# Designing a minibinder against a putative pre-16S rRNA nuclease

The target was a putative pre-16S rRNA nuclease from Pseudomonadota, possibly a single domain of it.

Target sequence: MSTLAMPDVPSHLHTFLAFDYGLKRTGVAVGSRLLRSAQPQGTIQAVGEARFAPIEARIREWQPDALVVGVPFHPDGASHENTERARKFARQLRGRYRLPVFEVDERYSTTEALQAGAKDADAAAACIILEQFLRNLP

Starting binder, 66 residues: NLSARERARFRELFKLIRFLILMMMTHAREEKAENPGSEEGEFYQEIEEELEEMKAAVEKLLELVQ

This is the structural model for those sequences.
Amino acid sequence: MSTLAMPDVPSHLHTFLAFDYGLKRTGVAVGSRLLRSAQPQGTIQAVGEARFAPIEARIREWQPDALVVGVPFHPDGASHENTERARKFARQLRGRYRLPVFEVDERYSTTEALQAGAKDADAAAACIILEQFLRNLP
Amino acid sequence: NLSARERARFRELFKLIRFLILMMMTHAREEKAENPGSEEGEFYQEIEEELEEMKAAVEKLLELVQ
């Protein structure tokens, strides 16, 4: 049953760094559980392994307790061509940084509605994904 | 000695304070970059330096309540 049930997120996790994965661009956001809000943190423009040095820099800067990865799907829930790539990215984050990583279904964010007027659409999308994740925490 | 519940509450609040300090430091860096060689840039440089000291203090507090 793949309903909208939230993952079990331990209550001691307070600061989160979120990623909107793409092949060439990865949007970044940071957020606080107590504030239930997020801020865009730019876009990493890199492919493959090259993206991890900038990711590590953001992790050192913000010292998050956990990471969040948006996972794209087609509107009907079928796998998108980037679904498995995003899942692989989440596994790489877990292995490299030894932080919890939560995967979030991107169908339930309204990221396309923000495309107009946004300076950094990838970072803005990461921010919306993270804000929805934070609002759904207990 | 603090209870586990009291330590968890302090960690929560200190992590929030650290998050806010980092947000202010990011803002100061952006303003500095927009105002190179100016009185405004020097002001934001001083703000960032004080925020670094605050961050270090909060990190020590987090160590105490781990």

The site on the target combined strand residues (T15, V30, G31, S32, Q39, Q41), the end of a helix (R60, E61, W62) and loops (H14, L34, L35, Q63, P64, D65). The binder met it with the first of two helices. Below, residues belong to the binder unless marked as the target's. All structures and binding outcomes were computed, and none was measured.

## 1. Candidate E39->D

E39->D: no predicted change in binding. Neither side chain at this second-helix position held a steady contact with the target, so the shortening probably mattered little. The starting binder remained the working design.

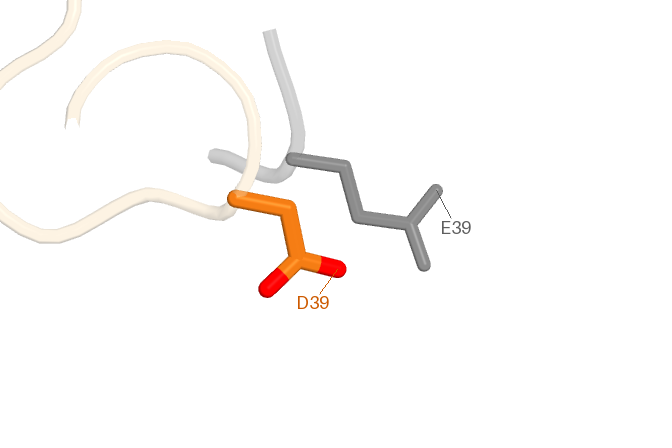
E39->D, with no target residue near enough to draw; close-ups show old side chains in gray, new ones in orange and target residues in blue. Only one of the repeated predictions is pictured each time, with dashes for its possible hydrogen bonds; a bond that most other predictions lack is treated as absent in the text.

## 2. Candidate E12->R, L16->F, E59->K

With E12->R, L16->F and E59->K, the modelled complex weakened, and the mutations were dropped. R12 kept target H14 but lost target L34, F16 retained leucine's partners, and K59 gave up a faint contact with target Q63. K15 also left target H14, and F19 left target L35. Thinner packing along these loops may explain the decline.

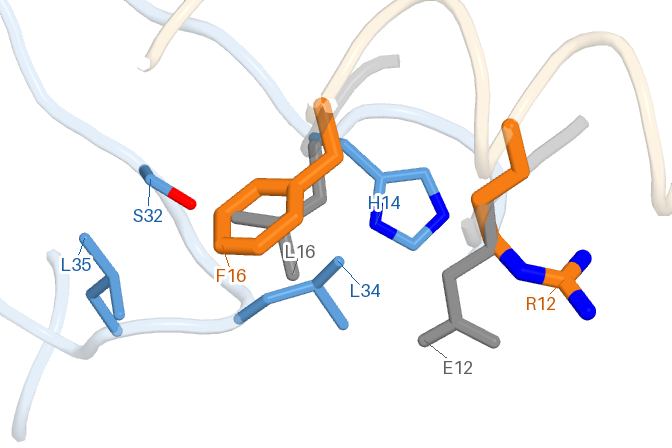
L16->F and E12->R beside target H14, S32, L34 and L35.

## 3. Candidate K15->R

The K15->R variant was predicted to bind more strongly and became the working design. Lysine had packed against target H14 and formed a salt bridge with target D65. Arginine traded that packing for a hydrogen bond to the backbone of target Q63, keeping the bridge, while R18 gained one to the backbone of target E61. Arginine's branched tip can serve several acceptors at once, which plausibly suited this loop.

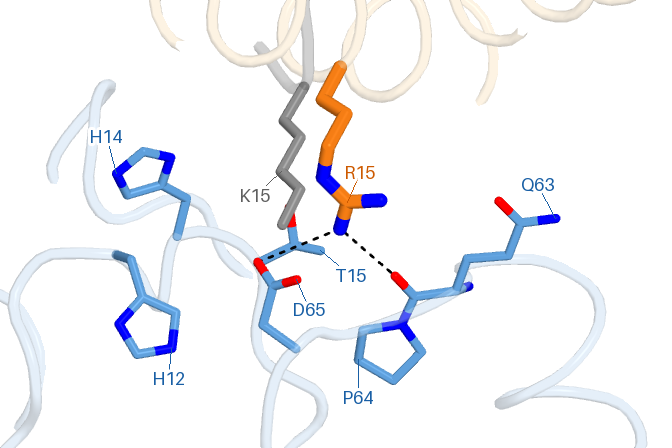
K15->R among target H14, Q63, P64 and D65.

## 4. Candidate E6->Q, L16->F, T26->S

E6->Q, L16->F and T26->S: about the same predicted binding, so none was kept. Position 6 stayed clear of the target. T26 had only grazed target Q41 and W62, whereas S26 hydrogen-bonded to that glutamine. F16 still lay against target L34 and L35, but F19 again lost the latter, so a gain and a loss may have cancelled.

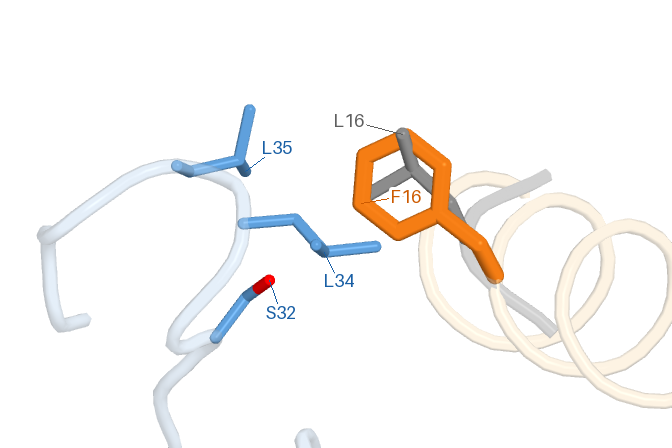
L16->F beside target S32, L34 and L35.

## 5. Candidate L13->I, R15->K, T26->S

Under L13->I, R15->K and T26->S, predicted binding weakened, and the working design stood. Position 13 made no steady contact, and S26 rested on target W62 without bonding to target Q41. K15 kept the salt bridge and regained target H14, but the backbone hydrogen bonds from positions 15 and 18 vanished, as did L22's packing on target E61. Reversing candidate 3 was the likeliest cause.

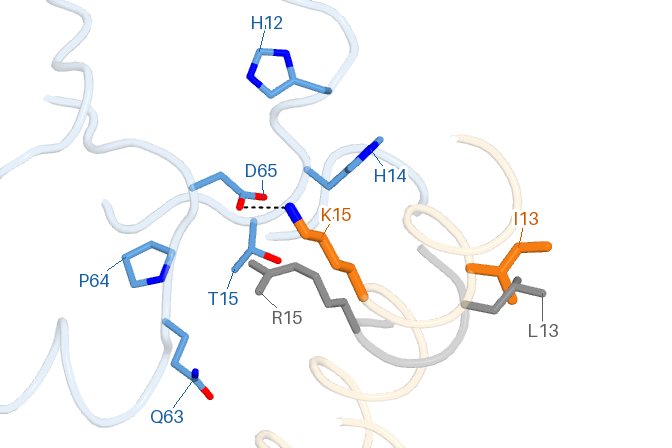
R15->K and L13->I, with target H14, Q63, P64 and D65.

## 6. Candidate N1->H, E12->L, T26->S

The variant carrying N1->H, E12->L and T26->S bound better in the prediction and became the working design. Position 1 stayed off the interface. L12 covered target H14 and L34 as glutamate had, but without placing a charge beside a hydrophobic side chain, and S26 hydrogen-bonded to target Q41. Either could have helped, though neither was tested alone.

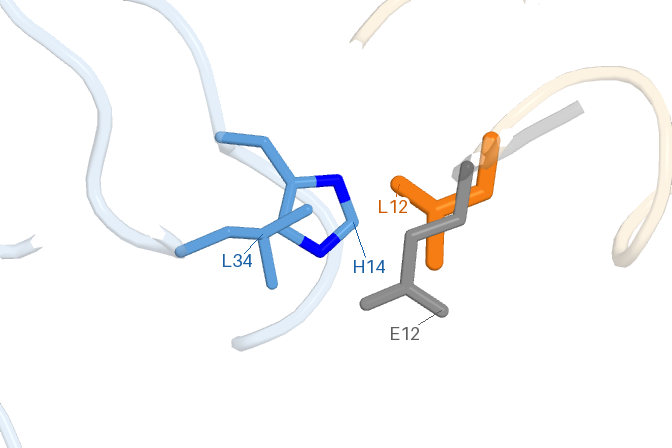
E12->L against target H14 and L34.

## 7. Candidate L12->W, R29->K, E34->L

L12->W, R29->K and E34->L: a far worse predicted binder, not carried forward. W12 kept leucine's partners and added a hydrogen bond to target H14. However, the shorter K29 barely reached target E61, L34 could not replace E34's salt bridge with target K119, and L22 slipped off target E61. Losing both salt bridges may have outweighed anything tryptophan offered.

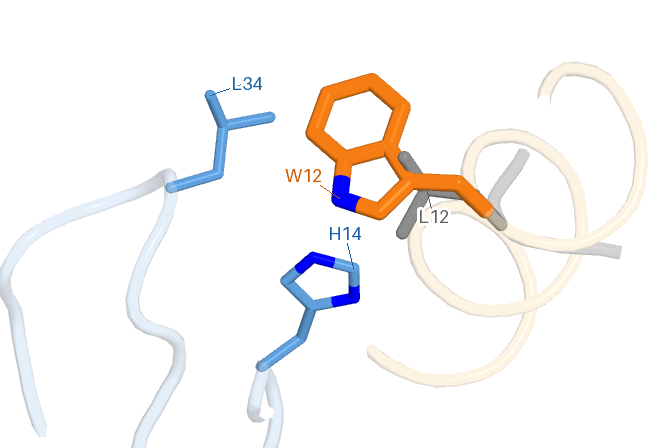
L12->W against target H14 and L34.

## 8. Candidate L16->F, E40->I, Q45->E

After L16->F, E40->I and Q45->E, the modelled complex held about as well as before, and the working design was retained. Positions 40 and 45 never engaged the target steadily. F16 packed on target L34 and L35, while L12 lost the first and F19 the second. The larger ring seemed to displace its neighbours' contacts without adding new ones.

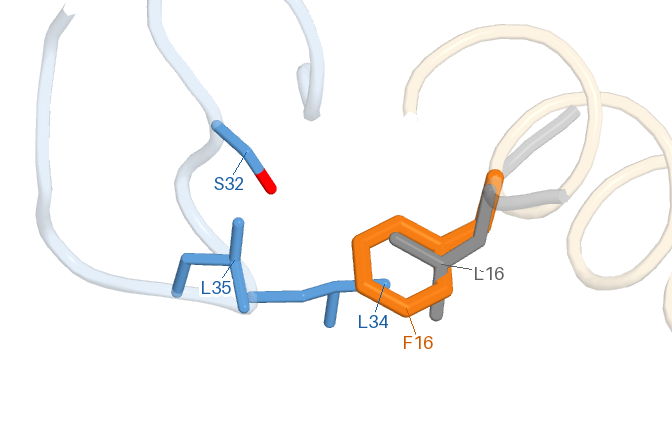
L16->F beside target S32, L34 and L35.

## 9. Candidate L22->Y, S26->Y, R29->Y

The L22->Y, S26->Y, R29->Y variant had far weaker predicted binding and was set aside. It could not be placed reliably on the target. The original residues had engaged target E61, W62 and Q41, and three bulky rings on successive helical turns may have crowded that surface.

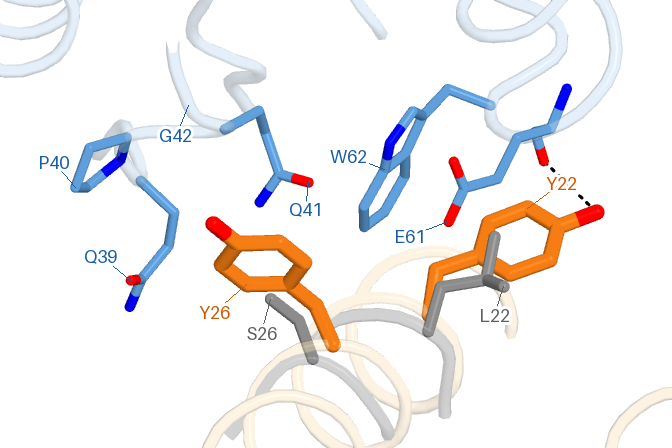
L22->Y and S26->Y near target Q39, Q41, E61 and W62.

## 10. Candidate E34->D

E34->D: essentially unchanged predicted binding, so E34 stayed. Aspartate preserved the salt bridge with target K119, suggesting that this outlying contact tolerated either length of acidic side chain.

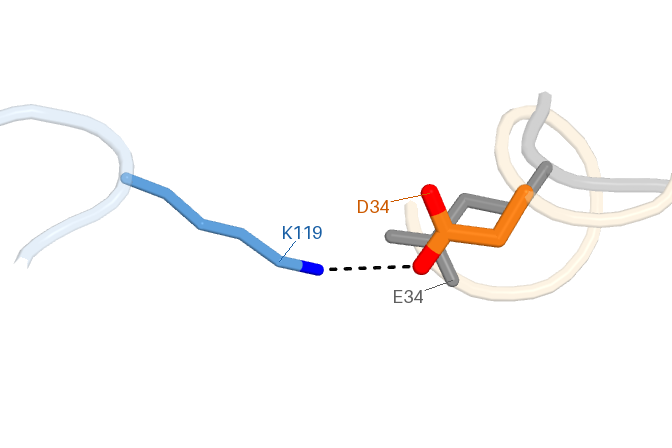
E34->D beside target K119.

## 11. Candidate R15->H, R18->Y, S26->H

With R15->H, R18->Y and S26->H, predicted binding fell sharply, and the candidate was discarded. No dependable binding arrangement emerged. The mutations replaced the side chains that had hydrogen-bonded to target Q63, E61 and Q41, and histidine, shorter than arginine and mostly neutral, was probably a poor partner for target D65.

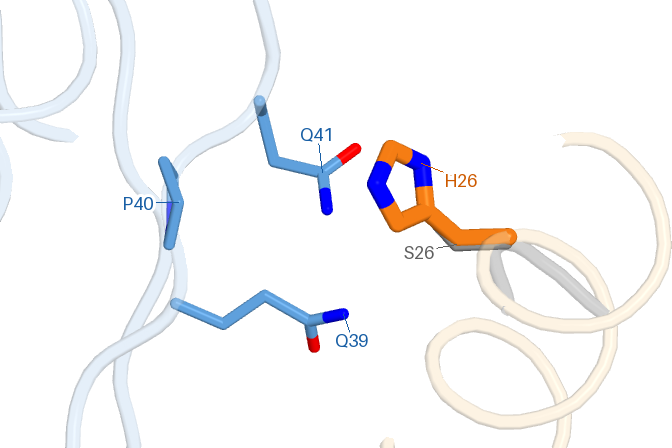
S26->H near target Q39, P40 and Q41, with the variant laid onto the earlier design's pose.

## 12. Candidate L12->E, L20->M, R29->Y

The variant with L12->E, L20->M and R29->Y was predicted to bind less well and was not kept. E12 gained a hydrogen bond to target H14 but left target L34, and M20 merely brushed target L35, as leucine had. Y29 lost the salt bridge with target E61. As in candidate 7, a new bond to the histidine apparently failed to offset losses elsewhere.

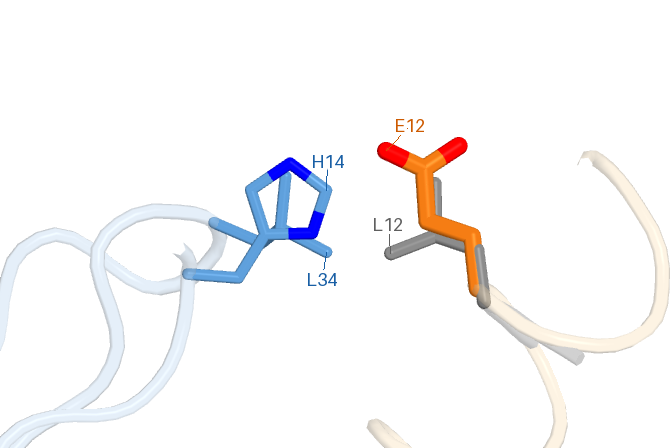
L12->E beside target H14 and L34.

## 13. Candidate L22->S

L22->S: a much worse predicted binder, so leucine stayed. L22 had packed on target E61 and W62, but serine reached only the tryptophan. R18 lost its hydrogen bond to the backbone of target E61, although K55 gained one there. Leucine's nonpolar bulk probably helped seat the helix.

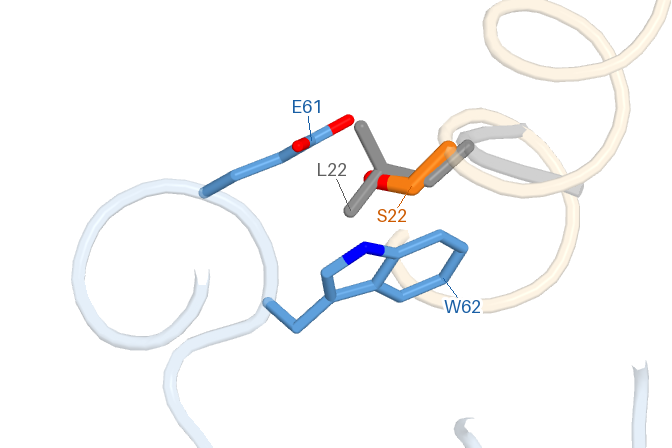
L22->S against target E61 and W62.

## 14. Candidate L22->I

Owing to L22->I, the modelled complex weakened greatly, and leucine again stayed. The binder's placement became uncertain, leaving no contacts to explain the result. Isoleucine matches leucine in size and hydrophobicity but branches nearer the backbone, which suggests that shape mattered against target E61 and W62.

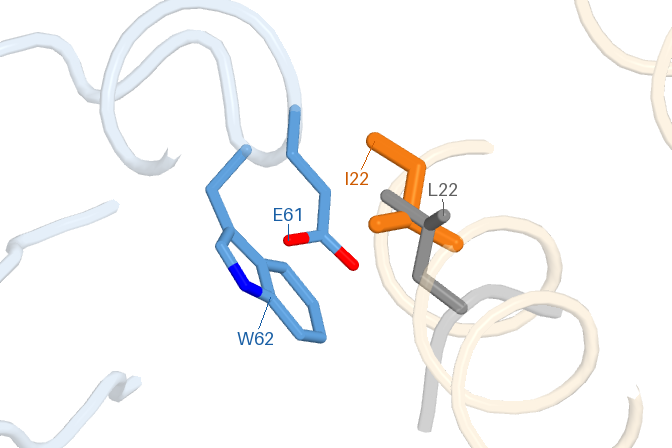
L22->I with target E61 and W62.

## 15. Candidate L12->F, R18->L, F19->H

The L12->F, R18->L, F19->H variant fared far worse in predicted binding and was dropped. Its position on the target was unresolved. F19 had lain across target T15, V30, G31, S32, L35 and W62, a patch that may disfavor the more polar histidine. Leucine also could not supply R18's hydrogen bond, so the cause remained ambiguous.

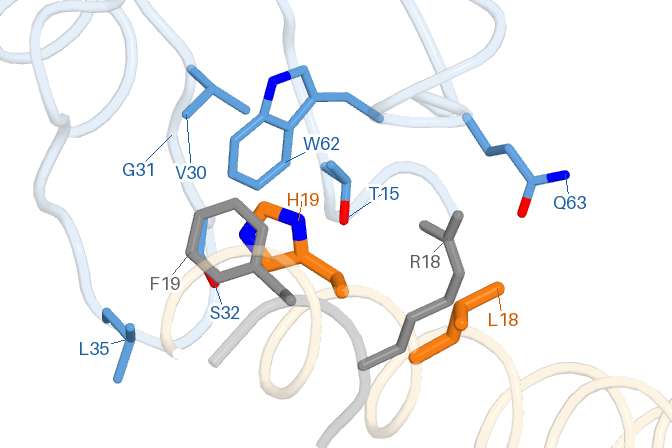
F19->H and R18->L among target T15, V30, L35, W62 and Q63.

## 16. Candidate L12->Y, R18->Y, M23->N

L12->Y, R18->Y and M23->N: far poorer predicted binding, leaving the working design in place. The model offered no trustworthy pose. M23 had packed on target Q39 and W62, where a short, polar asparagine would plausibly fit badly, but the loss of R18 or the ring at position 12 could also have contributed.

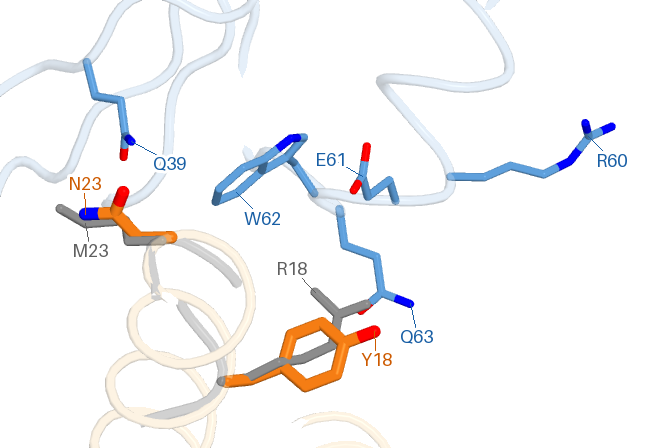
M23->N and R18->Y near target Q39, E61, W62 and Q63, with the variant laid onto the earlier design's pose.

## 17. Candidate M23->L, M25->K, E48->D

With M23->L, M25->K and E48->D, the modelled complex strengthened, and this became the working design. L23 packed on target Q39 and W62 just as methionine had, and positions 25 and 48 made no steady contact, so the contacts did not explain the gain. The less flexible leucine may have settled more readily, but it was never tried alone.

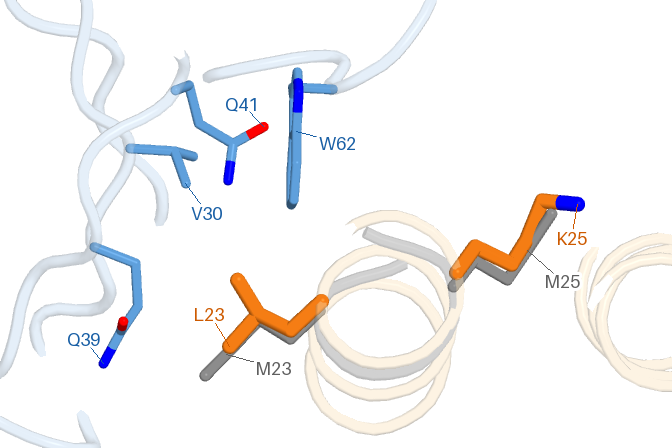
M23->L and M25->K, with target V30, Q39, Q41 and W62.

## 18. Candidate R15->I, F19->A, L23->K

The R15->I, F19->A, L23->K variant was predicted to bind far more weakly and was not adopted. The binder sat differently: I15 lay against target Q39, away from arginine's polar partners, A19 barely met that glutamine, and K23 held no steady contact. Removing the central ring and two flanking anchors probably left too little to hold the original arrangement.

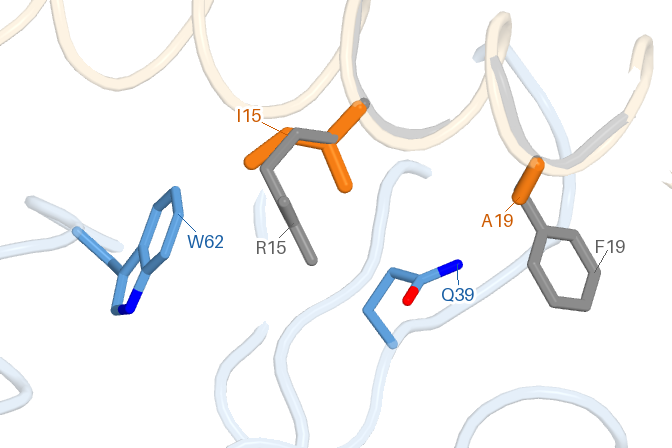
F19->A and R15->I near target Q39 and W62, with the old binder laid onto the new pose.

## 19. Candidate L12->I, R18->Y, L20->F

L12->I, R18->Y and L20->F: much weaker predicted binding, and none was kept. F20 packed more fully on target L35, but I12 lost target H14, and Y18 only skimmed target Q63 without bonding to the backbone of target E61. R15's backbone hydrogen bond and L22's contact with target E61 also disappeared, suggesting that these neighbouring interactions supported one another.

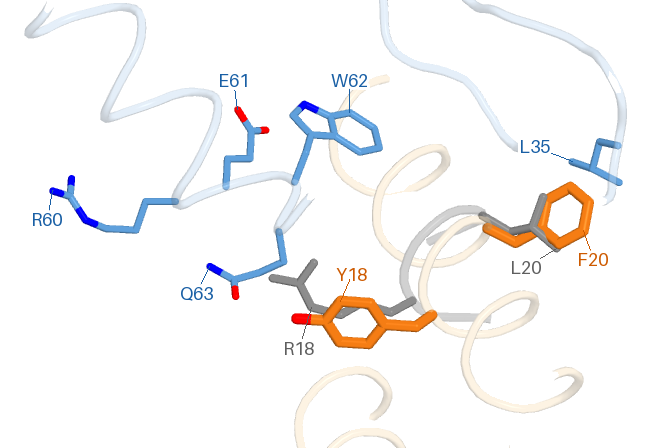
R18->Y and L20->F among target L35, E61, W62 and Q63.

## What this target wants from a binder

Candidate 17 was the best design overall, with a confidently modelled interface and far better predicted binding than the start. It carried N1->H, E12->L, K15->R, M23->L, M25->K, T26->S and E48->D.

Final sequence: HLSARERARFRLLFRLIRFLILLMKSHAREEKAENPGSEEGEFYQEIDEELEEMKAAVEKLLELVQ

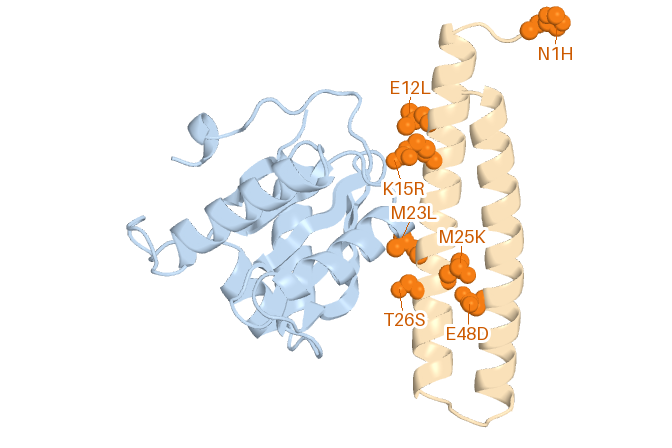
The final complex, with the target in pale blue, the binder in pale orange and side chains that differ from the start as orange spheres.

The predictions favored a hydrophobic stripe along the first helix: F19 across the target's strands and W62, L12 and L16 against its H14, L34 and L35 loops, and L22 and L23 around its W62. Position 22 specifically preferred leucine to serine or isoleucine.

Around that stripe, they favored R15 for target D65 and the backbone of target Q63, R18 for the backbone of target E61, R29 for that glutamate's charge, and a small S26 for target Q41. Among these, only position 15 was tested alone.

The predictions argued against replacing the arginines, making positions 19, 22 or 23 polar, or placing bulky rings at 18, 22 or 26, though most of this evidence came from combined mutations. Phenylalanine at 16 brought no evident gain, and shortening the acids at 34 or 39 made little difference.